Q: An aspartate near the target's amino terminus meets both an arginine and a tyrosine of the binder. What surrounds it? The target is the YjcQ protein from Coriobacteriia: MARDDMHVIMYTILKYLYECLKSGIDPDPLKFSAEALGINERYWTAIVADLANRGYIRGVVVVHKPSGDVVQVVNPSVTIEGVEFMMENSMMQKALDFVKEAKSAIPFV

The starting design is a 72-residue minibinder: SEEEEAEFLYKVVMLARVAYVFLSEKDRKEKFKKLGELLENYPGGSPLFKELAKALKEDNYKEFFKIYQASQ

Folding the sequences together gives this model.
């Protein structure tokens, strides 16, 4: 459980975009870049492409090249389906629980 | 134990991500400083934890993850 980083990363991206949507703020792609999330570019690309292909986010263009997929973030937003997935999916709930557990295990941080 | 260290480090890494993504610059710097102190003072005094702690206390998120990824 503690080593399954993928669902935590997915949750973080969806949550950020959802908070931007609620606040009326244009999302900053640098807030959920591979560098910001501390993961390699191929792993980031796979995650973001999957979220887009599933219809959970939009404003992301996946370019299929012989060297591999490239993701271009233009005007990102979460969709209603993405919000429902974030709030209702069991793996998203586990990701949220892990964040809460880490926060409570490290006092006043 | 190595397992306990790895689990603690992963929790710190995940909290650093959350701080970077969601907090203002001021609140992020405060959180990073506290996380760095926890790593620096971790029982056993791992050299890795001291390097990671320095990066967090300097608010150097890029260096923090560079060190972390190299250790994995």
């Amino acid at each position: 459980m503690a080593r399954d980083d993928m669902h935590v990363i997915m949750y973080t991206i969806l949550k950020y975009l959802y908070e931007c949507l609620k606040s009326g703020i244009d999302p900053d792609p640098l807030k959920f870049s591979a560098e910001a999330l501390g993961i390699n570019e191929r792993y980031w690309t796979a995650i973001v492409a999957d979220l887009a292909n599933r219809g959970y986010i939009r404003g992301v263009v996946v370019v299929h090249k012989p060297s591999g997929d490239v993701v271009q973030v233009v005007n990102p937003s979460v969709t209603i389906e993405g919000v429902e997935f974030m709030m209702e999916n069991s793996m998203m709930q586990k990701a949220l629980d892990f964040v809460k557990e880490a926060k409570s295990a490290i006092p006043f941080v | 134990s190595e397992e306990e260290e790895a689990e603690f480090l992963y929790k710190v890494v995940m909290l650093a991500r959350v701080a970077y993504v969601f907090l203002s610059e001021k609140d992020r710097k405060e959180k990073f400083k506290k996380l760095g102190e926890l790593l620096e003072n971790y029982p056993g005094g791992s050299p890795l934890f001291k390097e990671l702690a320095k990066a967090l206390k300097e608010d150097n998120y890029k260096e923090f993850f560079k060190i972390y990824q190299a250790s994995q």

A: That is target Asp5, which forms a salt bridge with binder Arg17 and a hydrogen bond with binder Tyr10. The binder's first helix supplies most of the interface, with helices 2 and 4 reaching target loops. All structures and binding outcomes here are computed predictions, not measurements.

Q: Binder Met14, in helix 1, rests against target Val8, Phe98 and Val99. Tell me whether M14I gains or loses affinity.

A: It gains a great deal of predicted affinity, and the edit is kept. Ile14 touches the same residues, so its stiffer, branched side chain may simply fit this hydrophobic patch better.

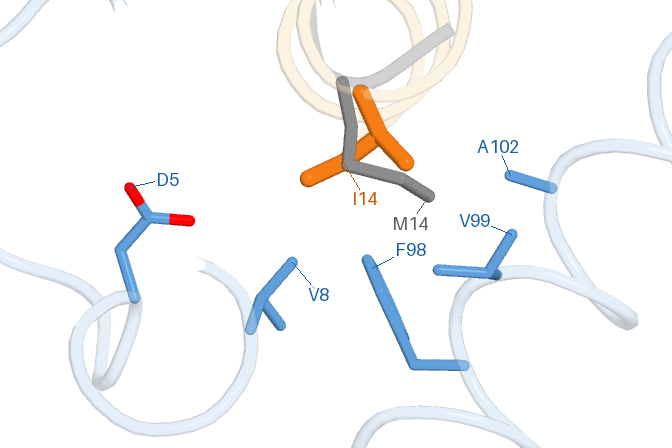
M14I, with the old side chain gray, the new one orange and target residues, including Val8, Phe98 and Val99, blue. Throughout, dashed lines are the polar contacts of just the one model drawn; some don't hold up in repeat predictions, and the text doesn't count them.

Q: Binder Ala6 grazes target Arg3, and Ile14 occupies that patch. What is your best estimate for A6W with I14F?

A: Binding weakens greatly, by this estimate. No reliable bound arrangement emerges. Phenylalanine may overfill the patch, but the tryptophan could also be responsible.

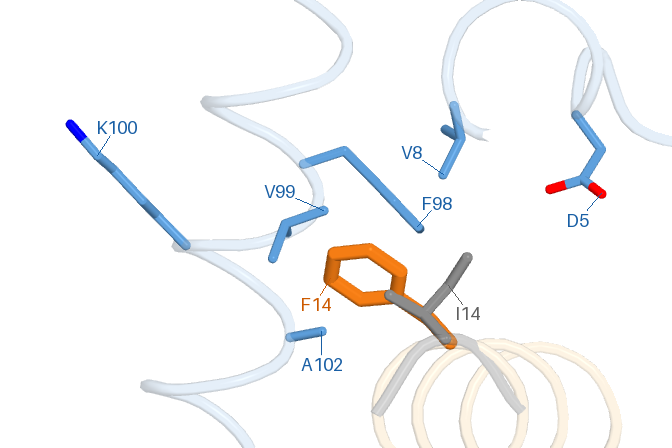
I14F, overlaid on the earlier pose, near target Val8, Phe98 and Val99.

Q: Binder Glu7, in helix 1, has no lasting target contact. What happens if we go with E7F?

A: Predicted binding gets weaker. Phe7 reaches target Phe98, an added contact that doesn't explain the loss.

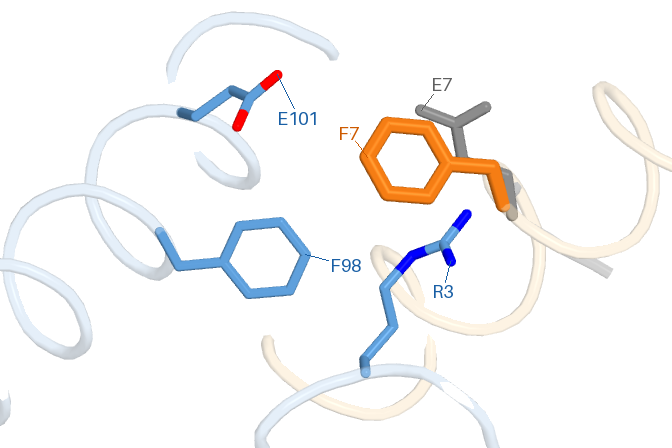
E7F beside target Arg3, Phe98 and Glu101.

Q: Binder Gln69, in helix 4, hydrogen-bonds to the backbone of target Gly38 and touches Ile39. Does Q69H impair binding?

A: No, it improves modelled binding and joins M14I in the best design so far. His69 keeps the hydrogen bond but leaves Ile39, and binder Lys62 loses target Glu35. The ring may present the bonding group more rigidly.

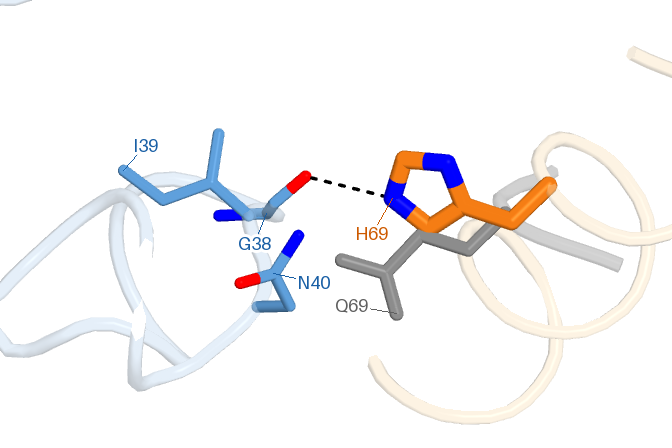
Q69H beside target Gly38, Ile39 and Asn40.

Q: Binder Val12 brushes target Ile106, and binder Phe65 lies against target Gly38. Does V12K with F65L gain or lose affinity?

A: It loses heavily in the prediction, with no dependable pose. Lysine might disturb the binder's own packing, or leucine might cover the loop poorly; this design cannot separate them.

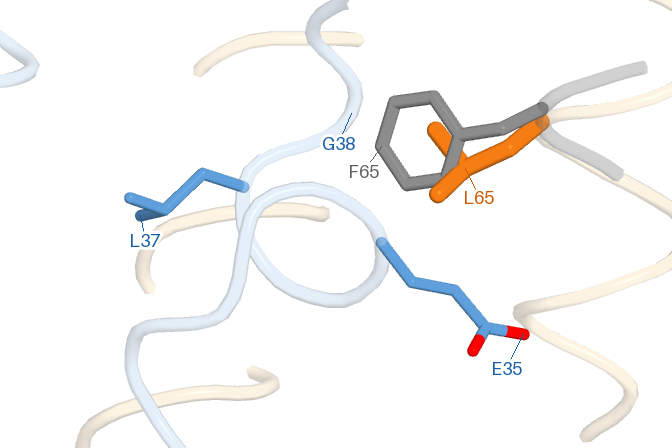
F65L near target Glu35, Leu37 and Gly38.

Q: Binder Tyr10 bonds to target Asp5 and touches Arg3 and Phe98. Binder Tyr20 contacts target Ala36 and hydrogen-bonds through its backbone to target Lys31. Would Y10F with Y20D strengthen, weaken or preserve binding?

A: Weaken it sharply, by this estimate, leaving the binder's placement uncertain. Phenylalanine lacks the hydroxyl for Asp5, and aspartate puts charge by a nonpolar contact. Either could matter.

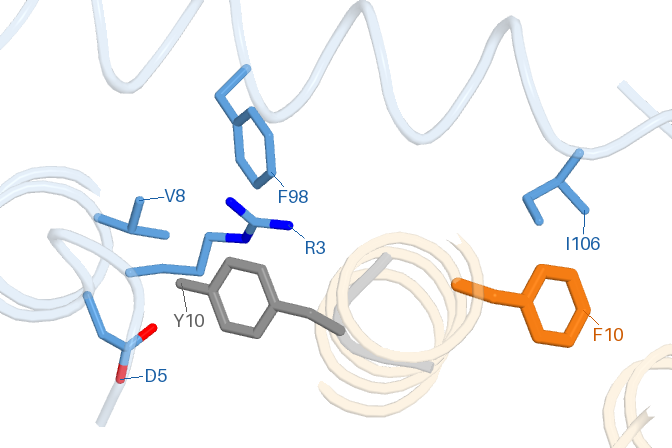
Y10F, overlaid on the earlier pose, near target Arg3, Asp5 and Phe98.

Q: In helix 4, binder Tyr61 sits on target Ala36 and hydrogen-bonds to its backbone, while Phe65 covers target Gly38. What happens with Y61N and F65L?

A: Computed binding gets much weaker. Leu65 still meets Gly38, but Asn61 only skims target Glu35 and Ala36. Losing tyrosine's reach is a plausible cause, though neither edit is isolated.

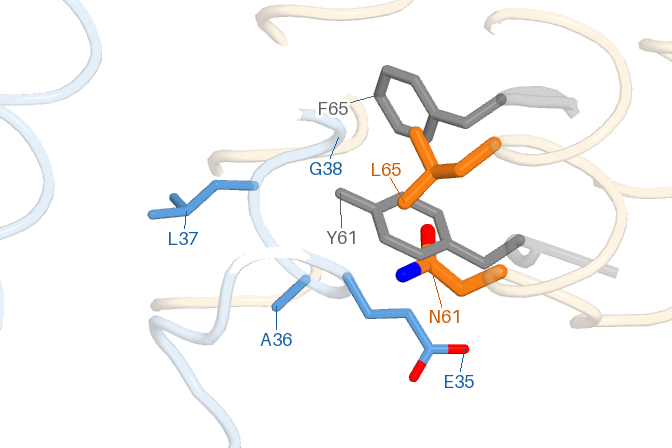
Y61N and F65L beside target Glu35, Ala36 and Gly38.

Q: Binder Leu15, in helix 1, nestles among target Ala102, Lys103 and Ile106. Does L15F impair binding?

A: Yes, predicted binding is severely impaired. Phe15 loses Ala102, and binder Phe8 loses Ile106, suggesting that the ring fits poorly.

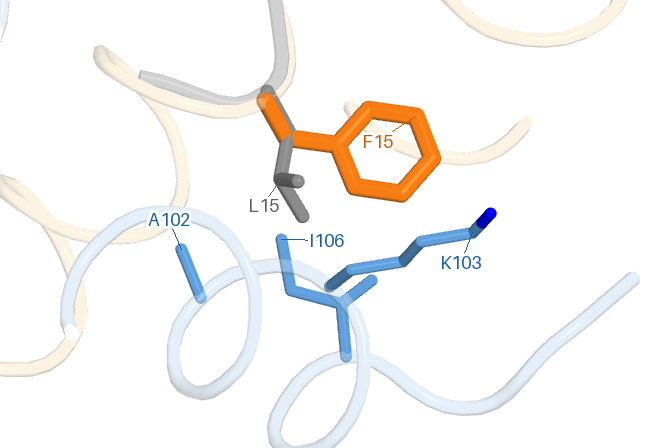
L15F among target Ala102, Lys103 and Ile106.

Q: The binder's own Lys31, in helix 2, leans on target Phe108. Tell me whether K31Y gains or loses affinity.

A: It is expected to lose a lot. Tyr31 touches target Phe108 and Val109, while binder Lys11 loses a salt bridge to target Glu101. That may contribute, but the size of the drop is unexplained.

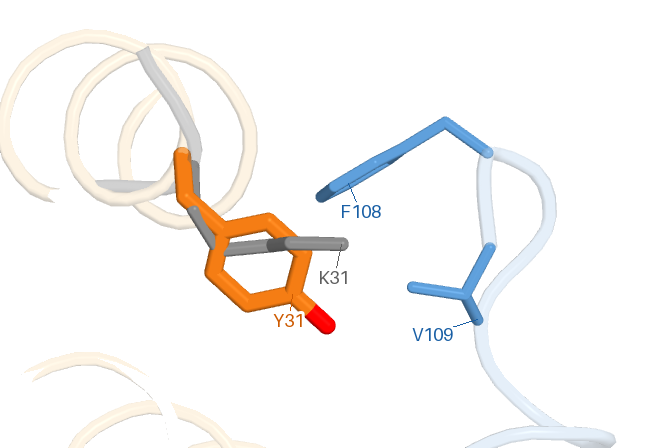
K31Y beside target Phe108 and Val109.

Q: Binder Val21 contacts target Thr12 and Tyr16, and binder Lys34 contacts target Phe108. Could you estimate the effect of V21E with K34T?

A: Much weaker binding, by this estimate, and no trustworthy pose. Burying glutamate in valine's place is probably costly, though K34T may share the blame.

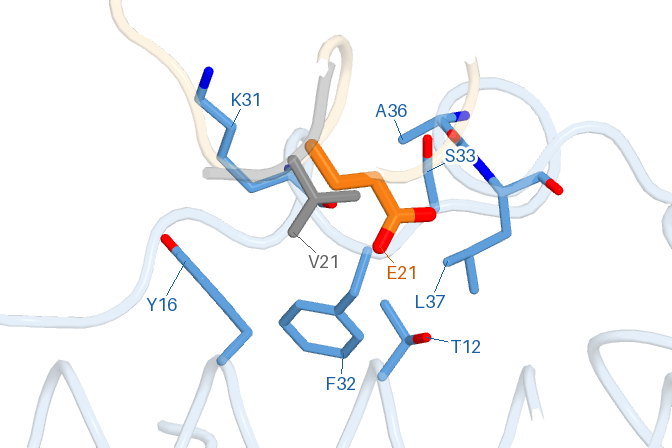
V21E, overlaid on the earlier pose, near target Thr12 and Tyr16.

Q: Binder His69 bonds to the backbone of target Gly38. What happens with H69T?

A: Modelled binding gets weaker. Thr69 hardly reaches Gly38, although binder Lys62 regains target Glu35. Threonine seems too short for the bond that glutamine and histidine both make.

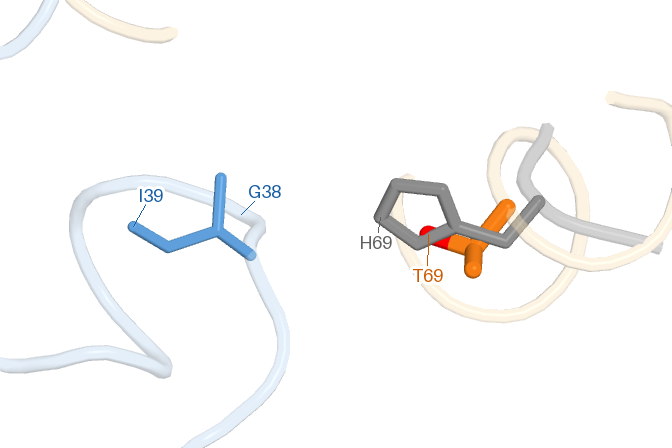
H69T beside target Gly38 and Ile39.

Q: Binder Tyr10 touches target Arg3 and Phe98 while bonding to Asp5. Does Y10K impair binding?

A: Yes, greatly, according to the prediction. Lys10 merely grazes target Met1 and forms no salt bridge with Asp5. A positive charge apparently cannot replace the ring and hydroxyl.

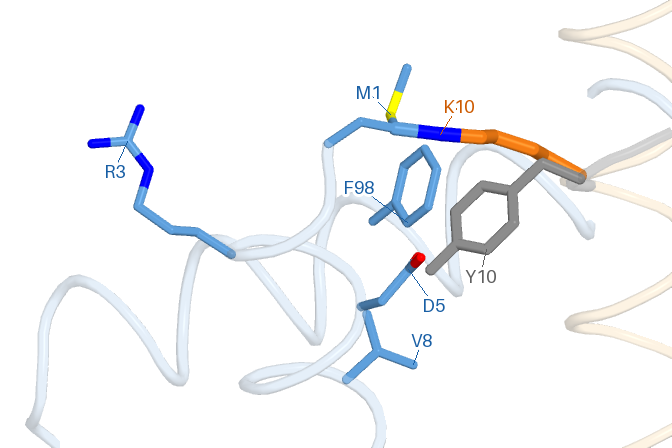
Y10K near target Met1, Arg3, Asp5 and Phe98.

Q: Binder Ala6 now has no stable contact, and Leu38, in helix 2, brushes target Ile106 and Pro107. Does A6E with L38A gain or lose affinity?

A: It gains predicted affinity, and both edits carry forward. Glu6 makes no lasting contact, Ala38 still brushes Ile106, and binder Leu35 now settles against Ile106. Alanine may make room, or glutamate may suit an exposed position; neither earns the credit alone.

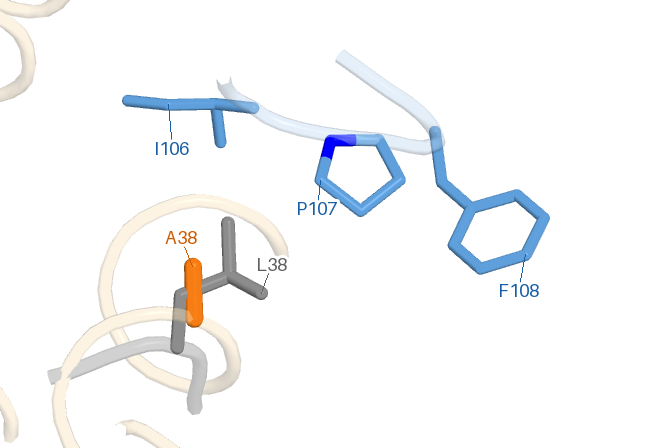
L38A near target Ile106, Pro107 and Phe108.

Q: In this new best design so far, binder Leu15 still meets target Ala102, Lys103 and Ile106. What is your estimate for L15F here?

A: It weakens binding greatly, by this estimate. Phe15 trades Ala102 for target Val109, while binder Ile14 picks up Ala102. Extra contacts apparently don't make up for a mismatched shape.

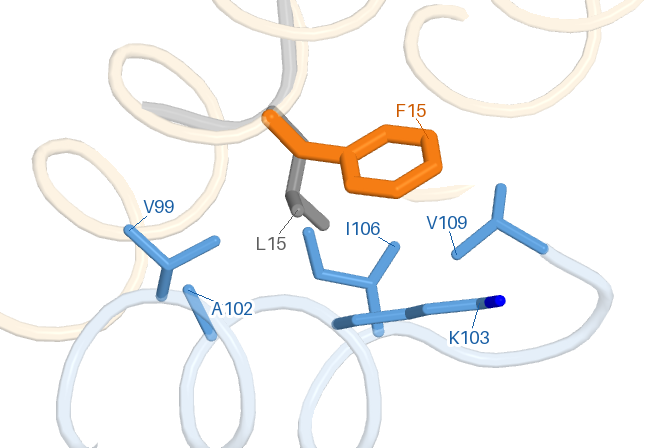
L15F among target Ala102, Lys103, Ile106 and Val109.

Q: What happens if we put L15R against those same three target residues?

A: Predicted binding gets far weaker, and no convincing complex emerges. A long, charged side chain probably suits this largely nonpolar spot badly.

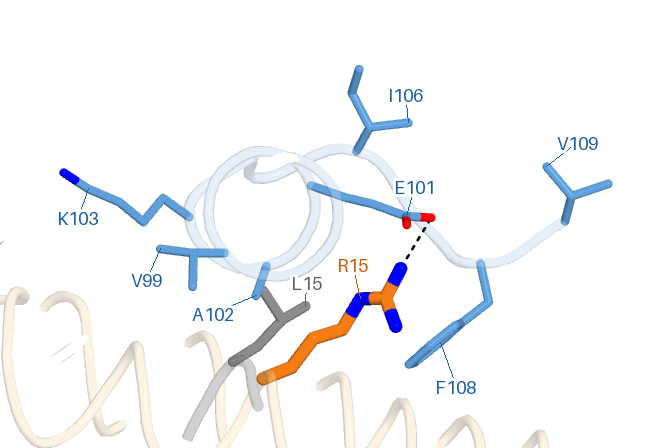
L15R, overlaid on the earlier pose, near target Ala102, Lys103 and Ile106.

Q: Binder Tyr20 rests on target Ala36, its backbone bonded to target Lys31. Does Y20K impair binding?

A: No; computed binding is about the same, and the edit isn't kept. Lys20 still touches Ala36, and binder Leu23 now supplies the backbone bond, so the ring seems dispensable.

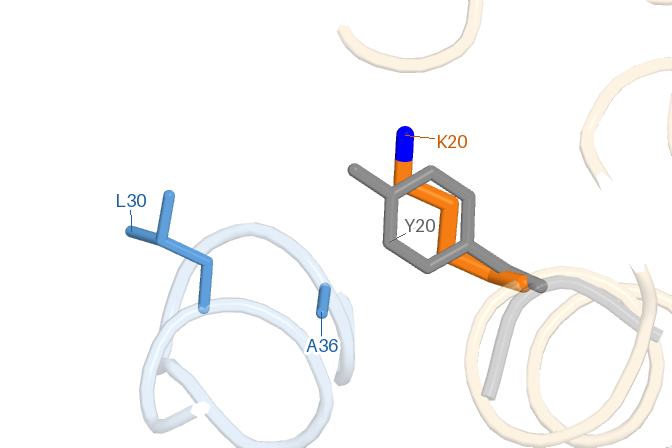
Y20K beside target Leu30 and Ala36.

Q: Binder Lys11, in helix 1, lies along target Phe98, Ala102 and Ala105. Does K11I gain or lose affinity?

A: It loses predicted affinity. Ile11 exchanges Phe98 for target Ile106. Binder Lys31 gains a hydrogen bond to the backbone of target Val109, but binder Ile14 and Leu35 lose target Val99 and Ile106, respectively. Branching here may unsettle neighbouring packing.

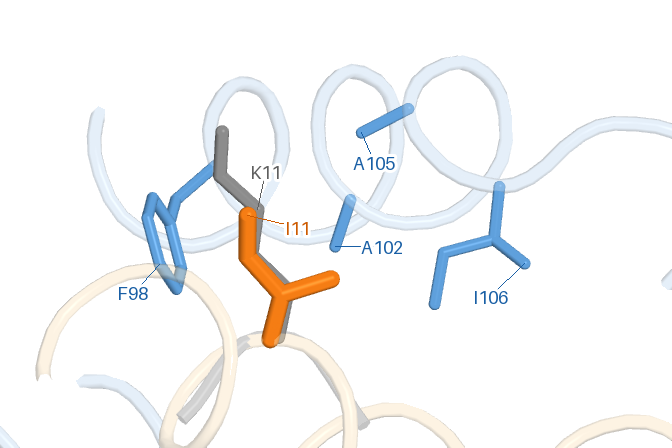
K11I near target Phe98, Ala102, Ala105 and Ile106.

Q: Binder Tyr10 now touches target Ala2 and Phe98 and still bonds to Asp5. Would Y10S strengthen, weaken or preserve binding?

A: Weaken it, by this estimate. Ser10 holds no steady contact, and binder Ile14 loses target Val8. Serine's hydroxyl presumably cannot reach as far as tyrosine's.

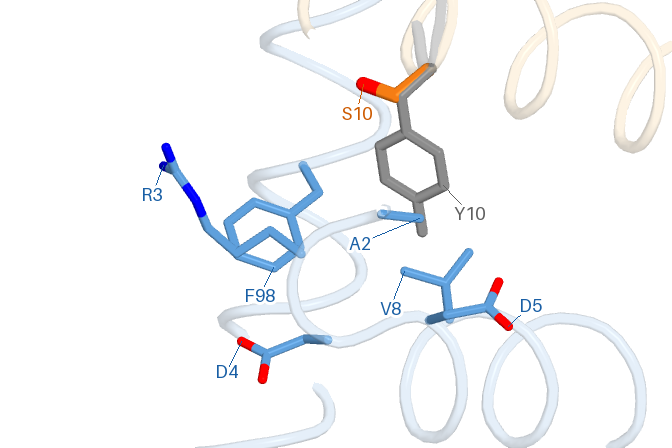
Y10S near target Ala2, Asp5, Val8 and Phe98.

Q: Which design comes out best overall?

A: The one carrying A6E, M14I, L38A and Q69H. It is predicted to bind far better than the start, with a confidently modelled interface: SEEEEEEFLYKVVILARVAYVFLSEKDRKEKFKKLGEALENYPGGSPLFKELAKALKEDNYKEFFKIYHASQ

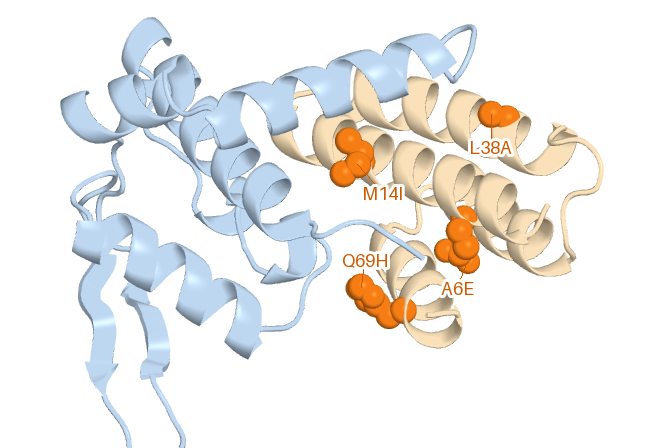
The final complex, with the target pale blue, the binder pale orange and the side chains changed from the start as orange spheres.

Q: What does this target want from a binder?

A: The predictions favor a first helix with branched, nonpolar side chains: Ile14 against target Val8, Phe98 and Val99, and Leu15 against target Ala102, Lys103 and Ile106. Binder Tyr10 supplies a ring and a hydrogen bond at target Asp5, and Lys11 fares better than isoleucine. Binder Arg17 pairs with Asp5, while Val21 and Phe22 cover target Thr12 and Tyr16, though no design isolates their contributions.

On helix 4, the predictions favor side chains that can hydrogen-bond to the target's backbone, Tyr61 to Ala36 and His69 to Gly38. Binder position 20 tolerates lysine. They argue against phenylalanine or arginine at 15, lysine or serine at 10, threonine at 69, and the added rings of E7F and K31Y, even though those make new contacts.